# Side-chain preferences of a minibinder against an HNH endonuclease

A histidine, able both to pack and to form hydrogen bonds, sits beside a hydrophobic stretch of helix in the target, an HNH endonuclease from Hyphomicrobiales.

Target sequence: MNTETRRIYTLILFHRQGGQCCYCRRFMTISYEPRERRRPQAATLEHLRRRADGGKDHRDNFAVACKKCNDSRGRHDWLFYASLKRDEF

Starting minibinder, 92 residues: NIKIDDLSREDLLEVLALALFVASNPKDKTIFKETIHMFRDIADNLKDKEDPFDQKVLEALEFFLKAVDGGENIHAPSFVKRLQEMVEEAKQ

Modelled complex:
């Protein structure tokens, strides 16, 4: 999936999620600037089922997560990781 | 430039759904500029396409962008209703 298509899905899902990370619910940022995309609150396109686990580049397998949660999820299943983050409330 | 060959019919329908969402939800102004930029790129790539579906998507995007460029209230109920009608026409 090319960069432009990824940006489209990220924007669509960002709006649908109210600008909030699918895991921690904190508000995210979106920018085309590389420095801003490296920030921990920057929105990233998340594969719910990871590609290593057979996840596809399809809109049904996407959500938007902040970079912090995306980086810290590691190899966790997305439902398990989502429940872990909810327990932090 | 957006490479239109990478955007399926389903992808373009999601772009139209996003335009409706933006018009319906004034709260999301923090990334409005980035979203408008994307719509312009997609519209520019669609201008040379002959497919009737692509032209309907272009028509809806240009309707939205013309209002933005003219400083019109894109959140007005009449604007949202017309945009929704154009999106439904594209689905047919």
């Amino acid at each position: 999936m090319n960069t432009e298509t990824r940006r489209i899905y990220t924007l669509i899902l960002f709006h649908r999620q109210g600008g909030q990370c699918c895991y921690c619910r904190r508000f995210m940022t979106i920018s085309y600037e590389p420095r801003e995309r490296r920030r921990p609150q920057a929105a990233t396109l998340e594969h719910l089922r990871r590609r290593a686990d057979g996840g596809k580049d399809h809109r049904d397998n996407f959500a938007v997560a902040c970079k912090k949660c995306n980086d810290s999820r590691g190899r966790h299943d997305w439902l398990f990781y989502a429940s872990l983050k909810r327990d932090e409330f | 430039n957006i490479k239109i060959d990478d955007l399926s019919r389903e992808d373009l329908l999601e772009v139209l759904a996003l335009a409706l969402f933006v018009a319906s939800n004034p709260k999301d102004k923090t990334i409005f500029k980035e979203t408008i930029h994307m719509f312009r790129d997609i519209a520019d790539n669609l201008k040379d396409k002959e497919d009737p579906f692509d032209q309907k998507v272009l028509e809806a995007l240009e309707f939205f962008l013309k209002a933005v460029d003219g400083g019109e209230n894109i959140h007005a109920p009449s604007f949202v209703k017309r945009l929704q009608e154009m999106v439904e026409e594209a689905k047919q």

That histidine, H15, shares its target helix with I8, Y9, L11, I12 and R16, while target loops supply Y32 and R59. The binder meets them with its N-terminal loop and first two helices. All structures and outcomes here are computed, and none has been checked by experiment.

## Helix 1 and its surroundings

The first mutant combines L7->M, E14->Y and H37->W, and predicted affinity falls sharply. In the starting binder, L7 rests on target I8, E14 forms salt bridges with target R16 and R59, and H37 lies against target Y32. The mutant cannot be placed reliably, so the lost charge is only one possible cause.

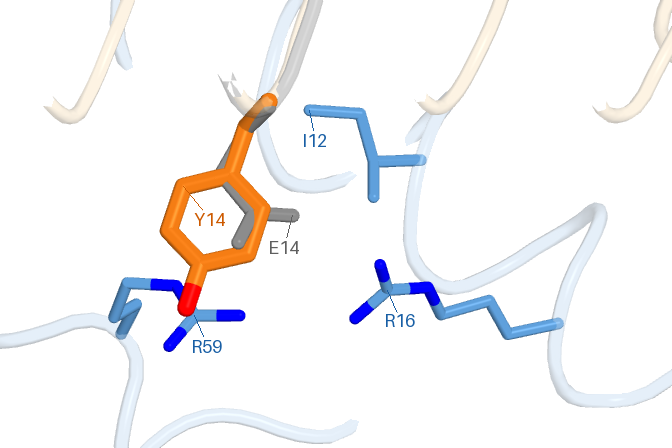
E14->Y overlaid on the earlier pose, with the old side chain gray, the new one orange and target I12, R16 and R59 blue. Only one of the repeated predictions is pictured each time, with dashes for its possible hydrogen bonds; some don't hold up in repeat predictions, and the text doesn't count them.

Together, E14->Y, L18->E and I42->F bring a large predicted loss, with no dependable pose. Besides removing the same acid, they put a charge where leucine met target I12 and H15, and a bulky ring where isoleucine met target I8.

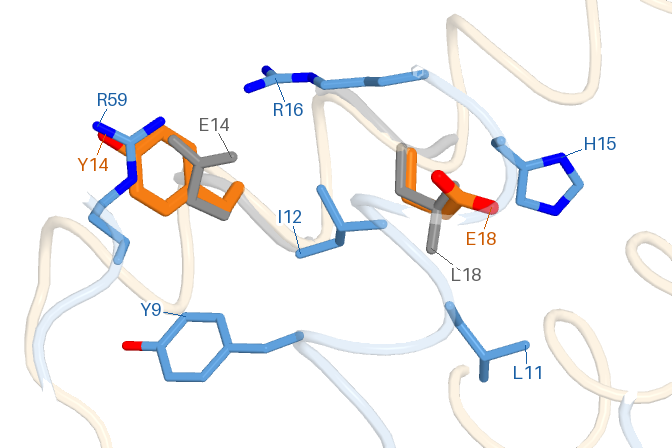
E14->Y and L18->E overlaid on the earlier pose, near target I12, H15, R16 and R59.

L18->I alone is expected to enhance affinity greatly, and this becomes the best design so far. Isoleucine touches target I12 and H15 just as leucine does, while binder E34 gains contact with target L11. The β-branched shape may fit this patch better, although the contacts hardly explain so large an effect.

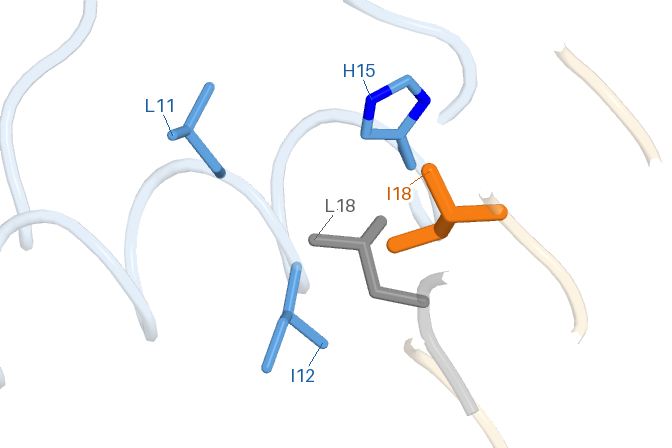
L18->I beside target L11, I12 and H15.

## Acidic positions on both helices

With D41->A in helix 2, predicted affinity falls. Alanine packs against target E4 and removes a close pairing of like charges, ordinarily a benefit. However, the binder's N-terminal loop rearranges: I2 finds new partners, while K3, I4 and D5 lose contacts with target N2, E4 and T5, which may outweigh the relief.

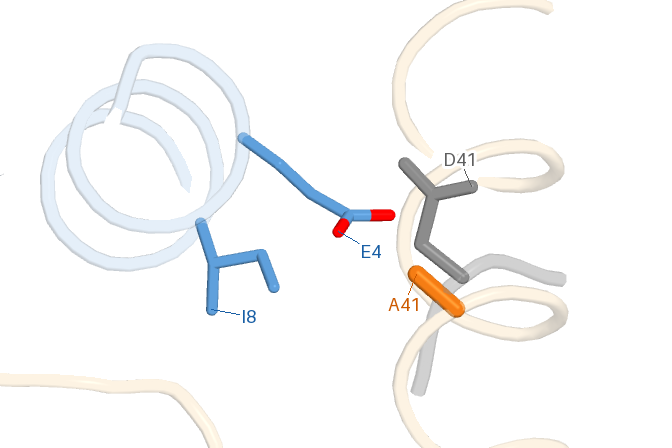
D41->A beside target E4 and I8.

The combination D5->P, E14->A and V15->L is strongly disfavored by the calculation and yields no trustworthy complex. Proline constrains the loop where it hydrogen-bonds to target T5, alanine cannot pair with target R16 and R59, and leucine adds bulk at target I12. Any of these could contribute.

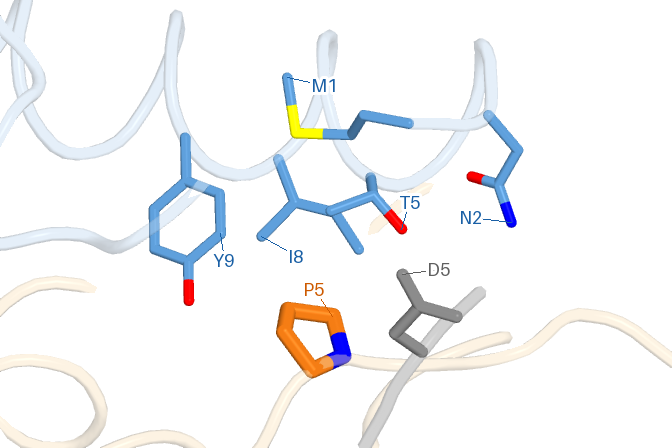
D5->P near target N2, T5, I8 and Y9.

D41->L gives a poorer predicted binder. Like alanine, leucine replaces the charge repulsion with packing against target E4, and again binder I4 loses contact with that residue. A nonpolar side chain here may disturb how the loop sits.

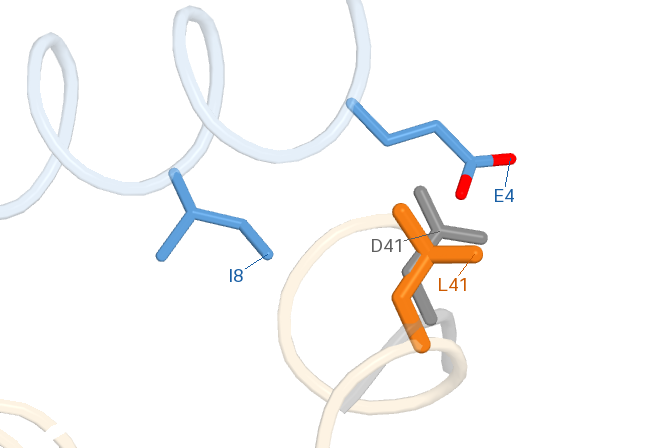
D41->L beside target E4 and I8.

E14->D leaves predicted affinity essentially unchanged, and the best design so far keeps its glutamate. The shorter acid still reaches target I12 and pairs with target R16 and R59, suggesting that either length serves.

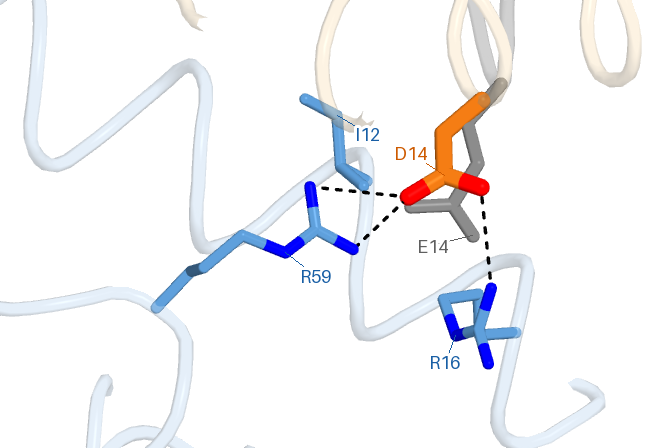
E14->D facing target I12, R16 and R59.

A mutant carrying D11->E, E34->T and H37->F shows a large predicted loss. Beforehand, binder D11 bonds to target Y9 and R59, binder E34 lies across target L11, I30 and Y32, and binder H37 also meets that last tyrosine. No reliable pose emerges to show which contacts suffer.

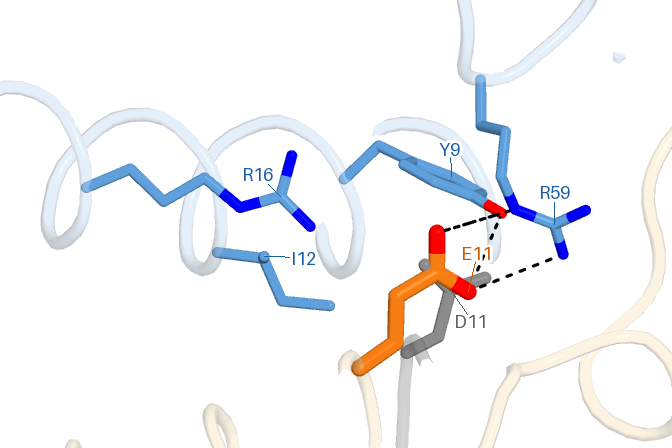
D11->E near target Y9, I12, R16 and R59.

E14->A, E34->V and D41->E are together expected to reduce affinity greatly. Alanine touches target R16 but forfeits both salt bridges, valine meets target R7 and Y32, and the new glutamate has no stable partner. The binder shifts, and its K3 and I4 lose their earlier contacts.

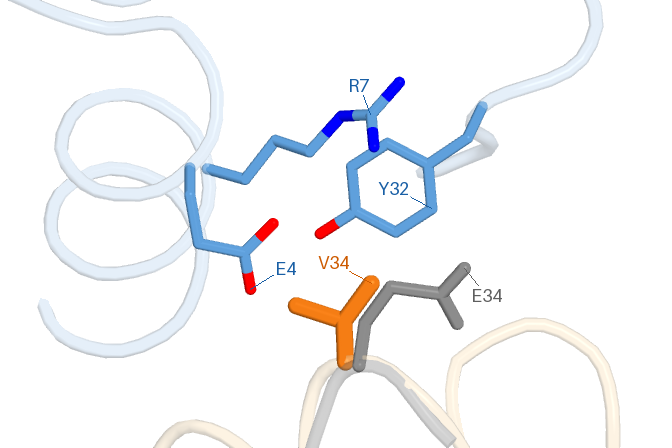
E34->V near target E4, R7 and Y32, with the old binder overlaid on the new pose.

## Along the target helix

For D5->T, L7->F and I18->Q, predicted affinity drops steeply, and the binder's placement is uncertain. The original loop residues cover target T5, I8 and Y9. Glutamine brings a polar amide to the patch at target I12 and H15, a plausible cost that this mutant does not isolate.

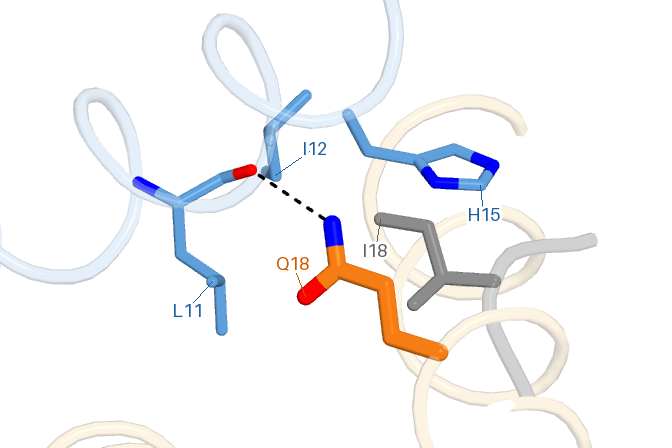
I18->Q beside target L11, I12 and H15.

Combining E14->D, T35->F and I42->V produces a predicted gain, and all three join L18->I in the best design so far. Phenylalanine trades threonine's hydrogen bond to target H15 for packing against target L11, and binder F21 comes into contact with the histidine. Aspartate keeps only the salt bridge to target R59, and valine just grazes target I8. Added hydrophobic burial is a reasonable explanation, since E14->D alone is neutral, but neither helix 2 change is tested separately.

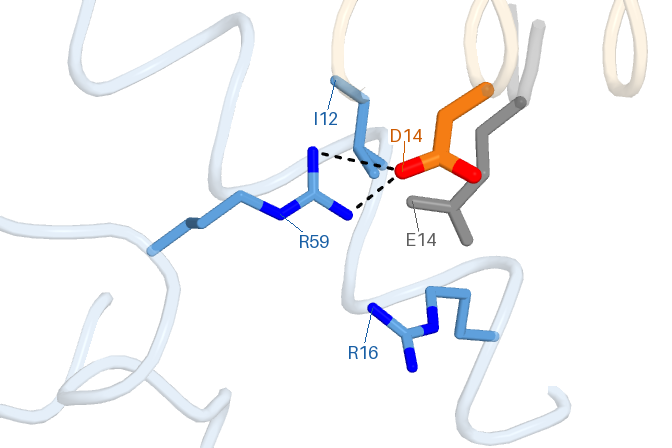
E14->D with target I12, R16 and R59.

## The flanks and the N-terminal loop

D5->E, F21->I and H37->R make a much poorer predicted binder. Glutamate loses the hydrogen bonds that aspartate makes to target N2 and T5. Arginine stays against target Y32 but brings its positive charge near target R7, while isoleucine preserves contact with target H15.

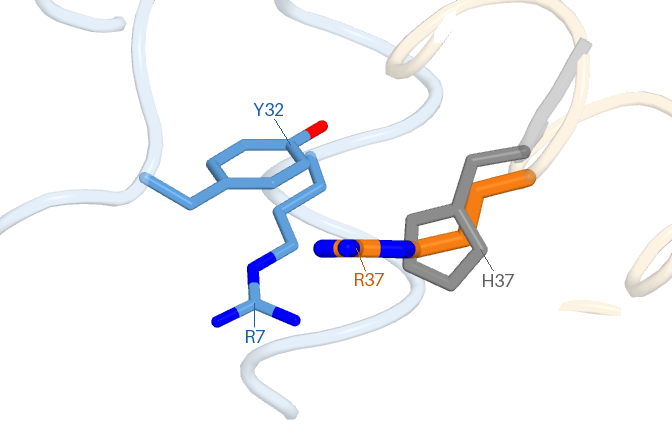
H37->R beside target R7 and Y32.

The calculation heavily disfavors E10->V, D11->A and F21->L as a set. Valine settles against target R59 and leucine still meets target H15, but alanine gives up the hydrogen bond to target Y9 and the salt bridge to target R59. Losing these polar links is a likely cost, even though binder D14 gains a bridge to target R16.

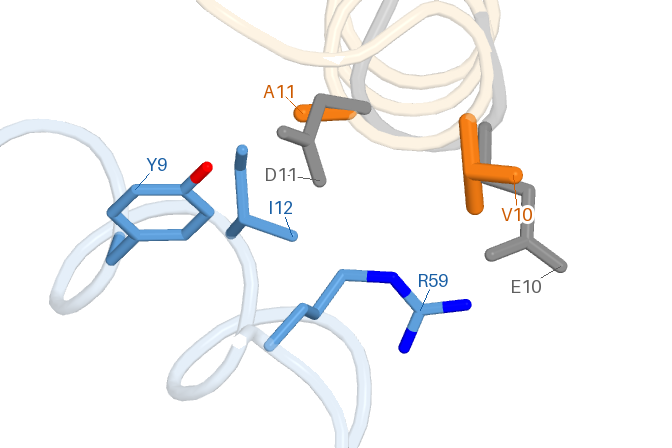
D11->A and E10->V near target Y9, I12 and R59.

With K3->R, L7->F and M38->L, predicted affinity falls a long way. Leucine retains methionine's contacts with target I8 and L11, and phenylalanine lies more fully on target I8 and Y9. Yet binder positions 3 to 5 lose contacts with target N2, E4 and T5, suggesting a dislodged loop.

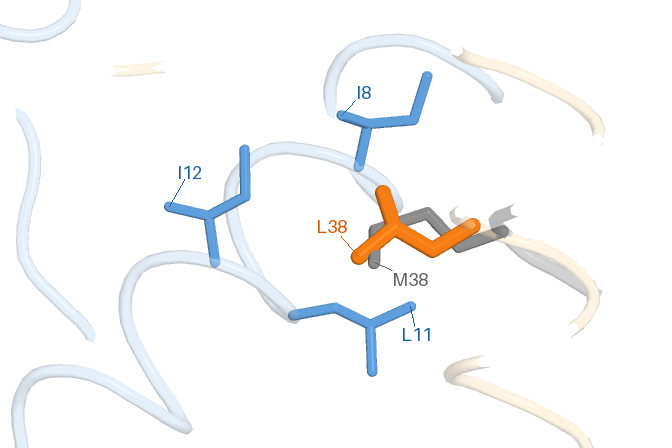
M38->L beside target I8, L11 and I12.

D6->P makes no appreciable difference to predicted affinity and is not carried forward. Neither residue steadily touches the target, which may explain the tolerance at this loop position.

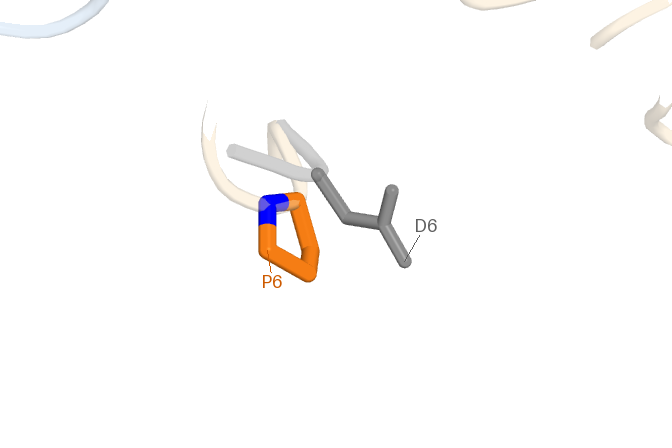
D6->P, with no target residue near enough to draw.

I18->N is expected to reduce affinity. Asparagine adds a hydrogen bond to target H15 but loses contact with target I12. The new bond apparently does not repay the lost hydrophobic packing, consistent with the mutants that carry glutamate or glutamine here.

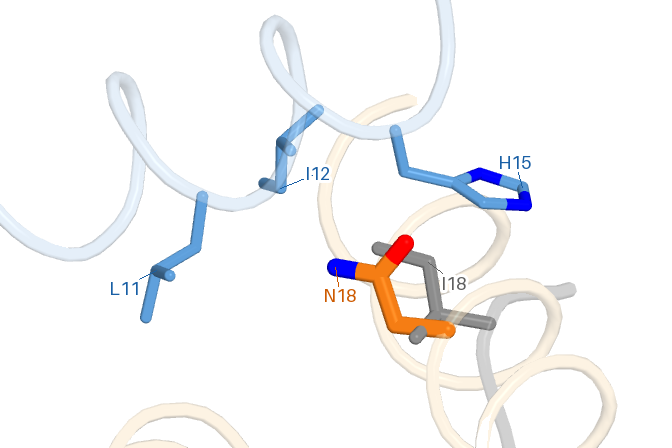
I18->N beside target L11, I12 and H15.

L7->A causes a large predicted loss and leaves no credible pose. Leucine only brushes target T5, I8 and Y9 in the best design so far, so direct contacts do not explain the result. It may instead support the binder's own loop.

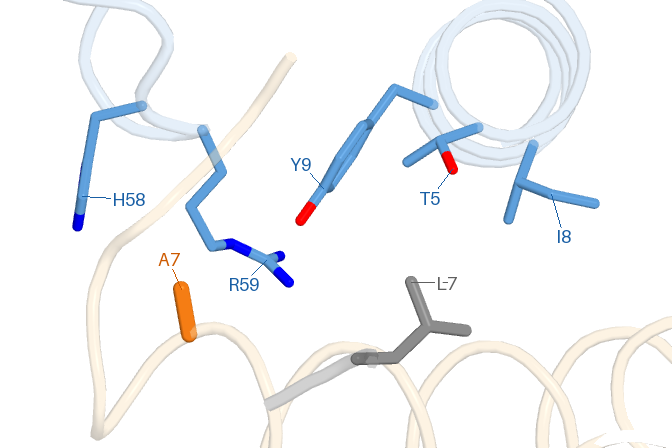
L7->A overlaid on the earlier pose, near target T5, I8 and Y9.

The mutant with L7->N, E34->M and M38->R is a far poorer predicted binder, with no well-defined placement. It makes position 7 polar, alters a residue lying on target I30 and Y32, and puts a charge where methionine covers target I8 and L11. Their contributions cannot be separated.

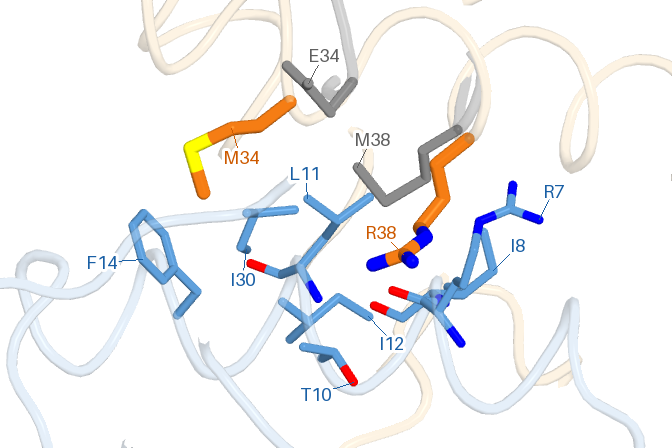
E34->M and M38->R overlaid on the earlier pose, near target R7, I8, L11 and I30.

## What the target asks of a binder

The best design overall carries E14->D, L18->I, T35->F and I42->V. Its predicted affinity is far above that of the start, and its interface is modelled with confidence.

Final sequence: NIKIDDLSREDLLDVLAIALFVASNPKDKTIFKEFIHMFRDVADNLKDKEDPFDQKVLEALEFFLKAVDGGENIHAPSFVKRLQEMVEEAKQ

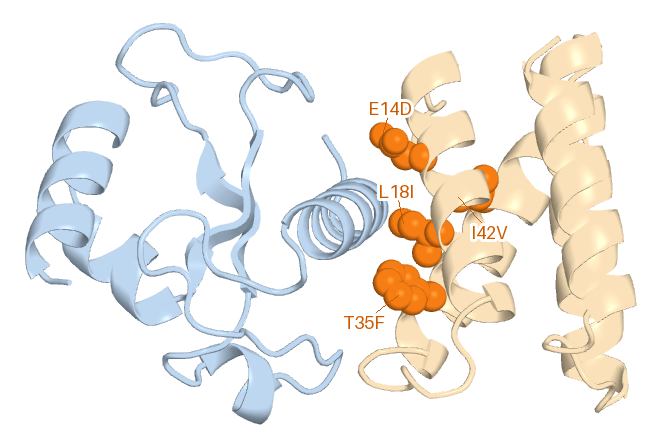
The whole final complex, with the target pale blue, the binder pale orange and side chains that differ from the start as orange spheres.

The predictions favor a hydrophobic center over target I8, L11, I12 and H15. Isoleucine at binder position 18 has the clearest support. Binder V15, F21, F35 and M38 complete the patch, though none is tested alone. Beside it, the favored designs keep aspartate at binder position 11 for target Y9 and R59, and either acid at position 14 facing the target's arginines. At the edges, binder D5 hydrogen-bonds to target N2 and T5, and binder E34 and H37 hold target Y32.

Single changes argue against shrinking binder L7 to alanine, placing asparagine at 18, or making D41 nonpolar, despite its acidic neighbor on the target. Combined changes suggest, less firmly, avoiding the loss of the acids at 11 and 14, arginine at 37 or 38, and anything that pulls the N-terminal loop from its modelled contacts.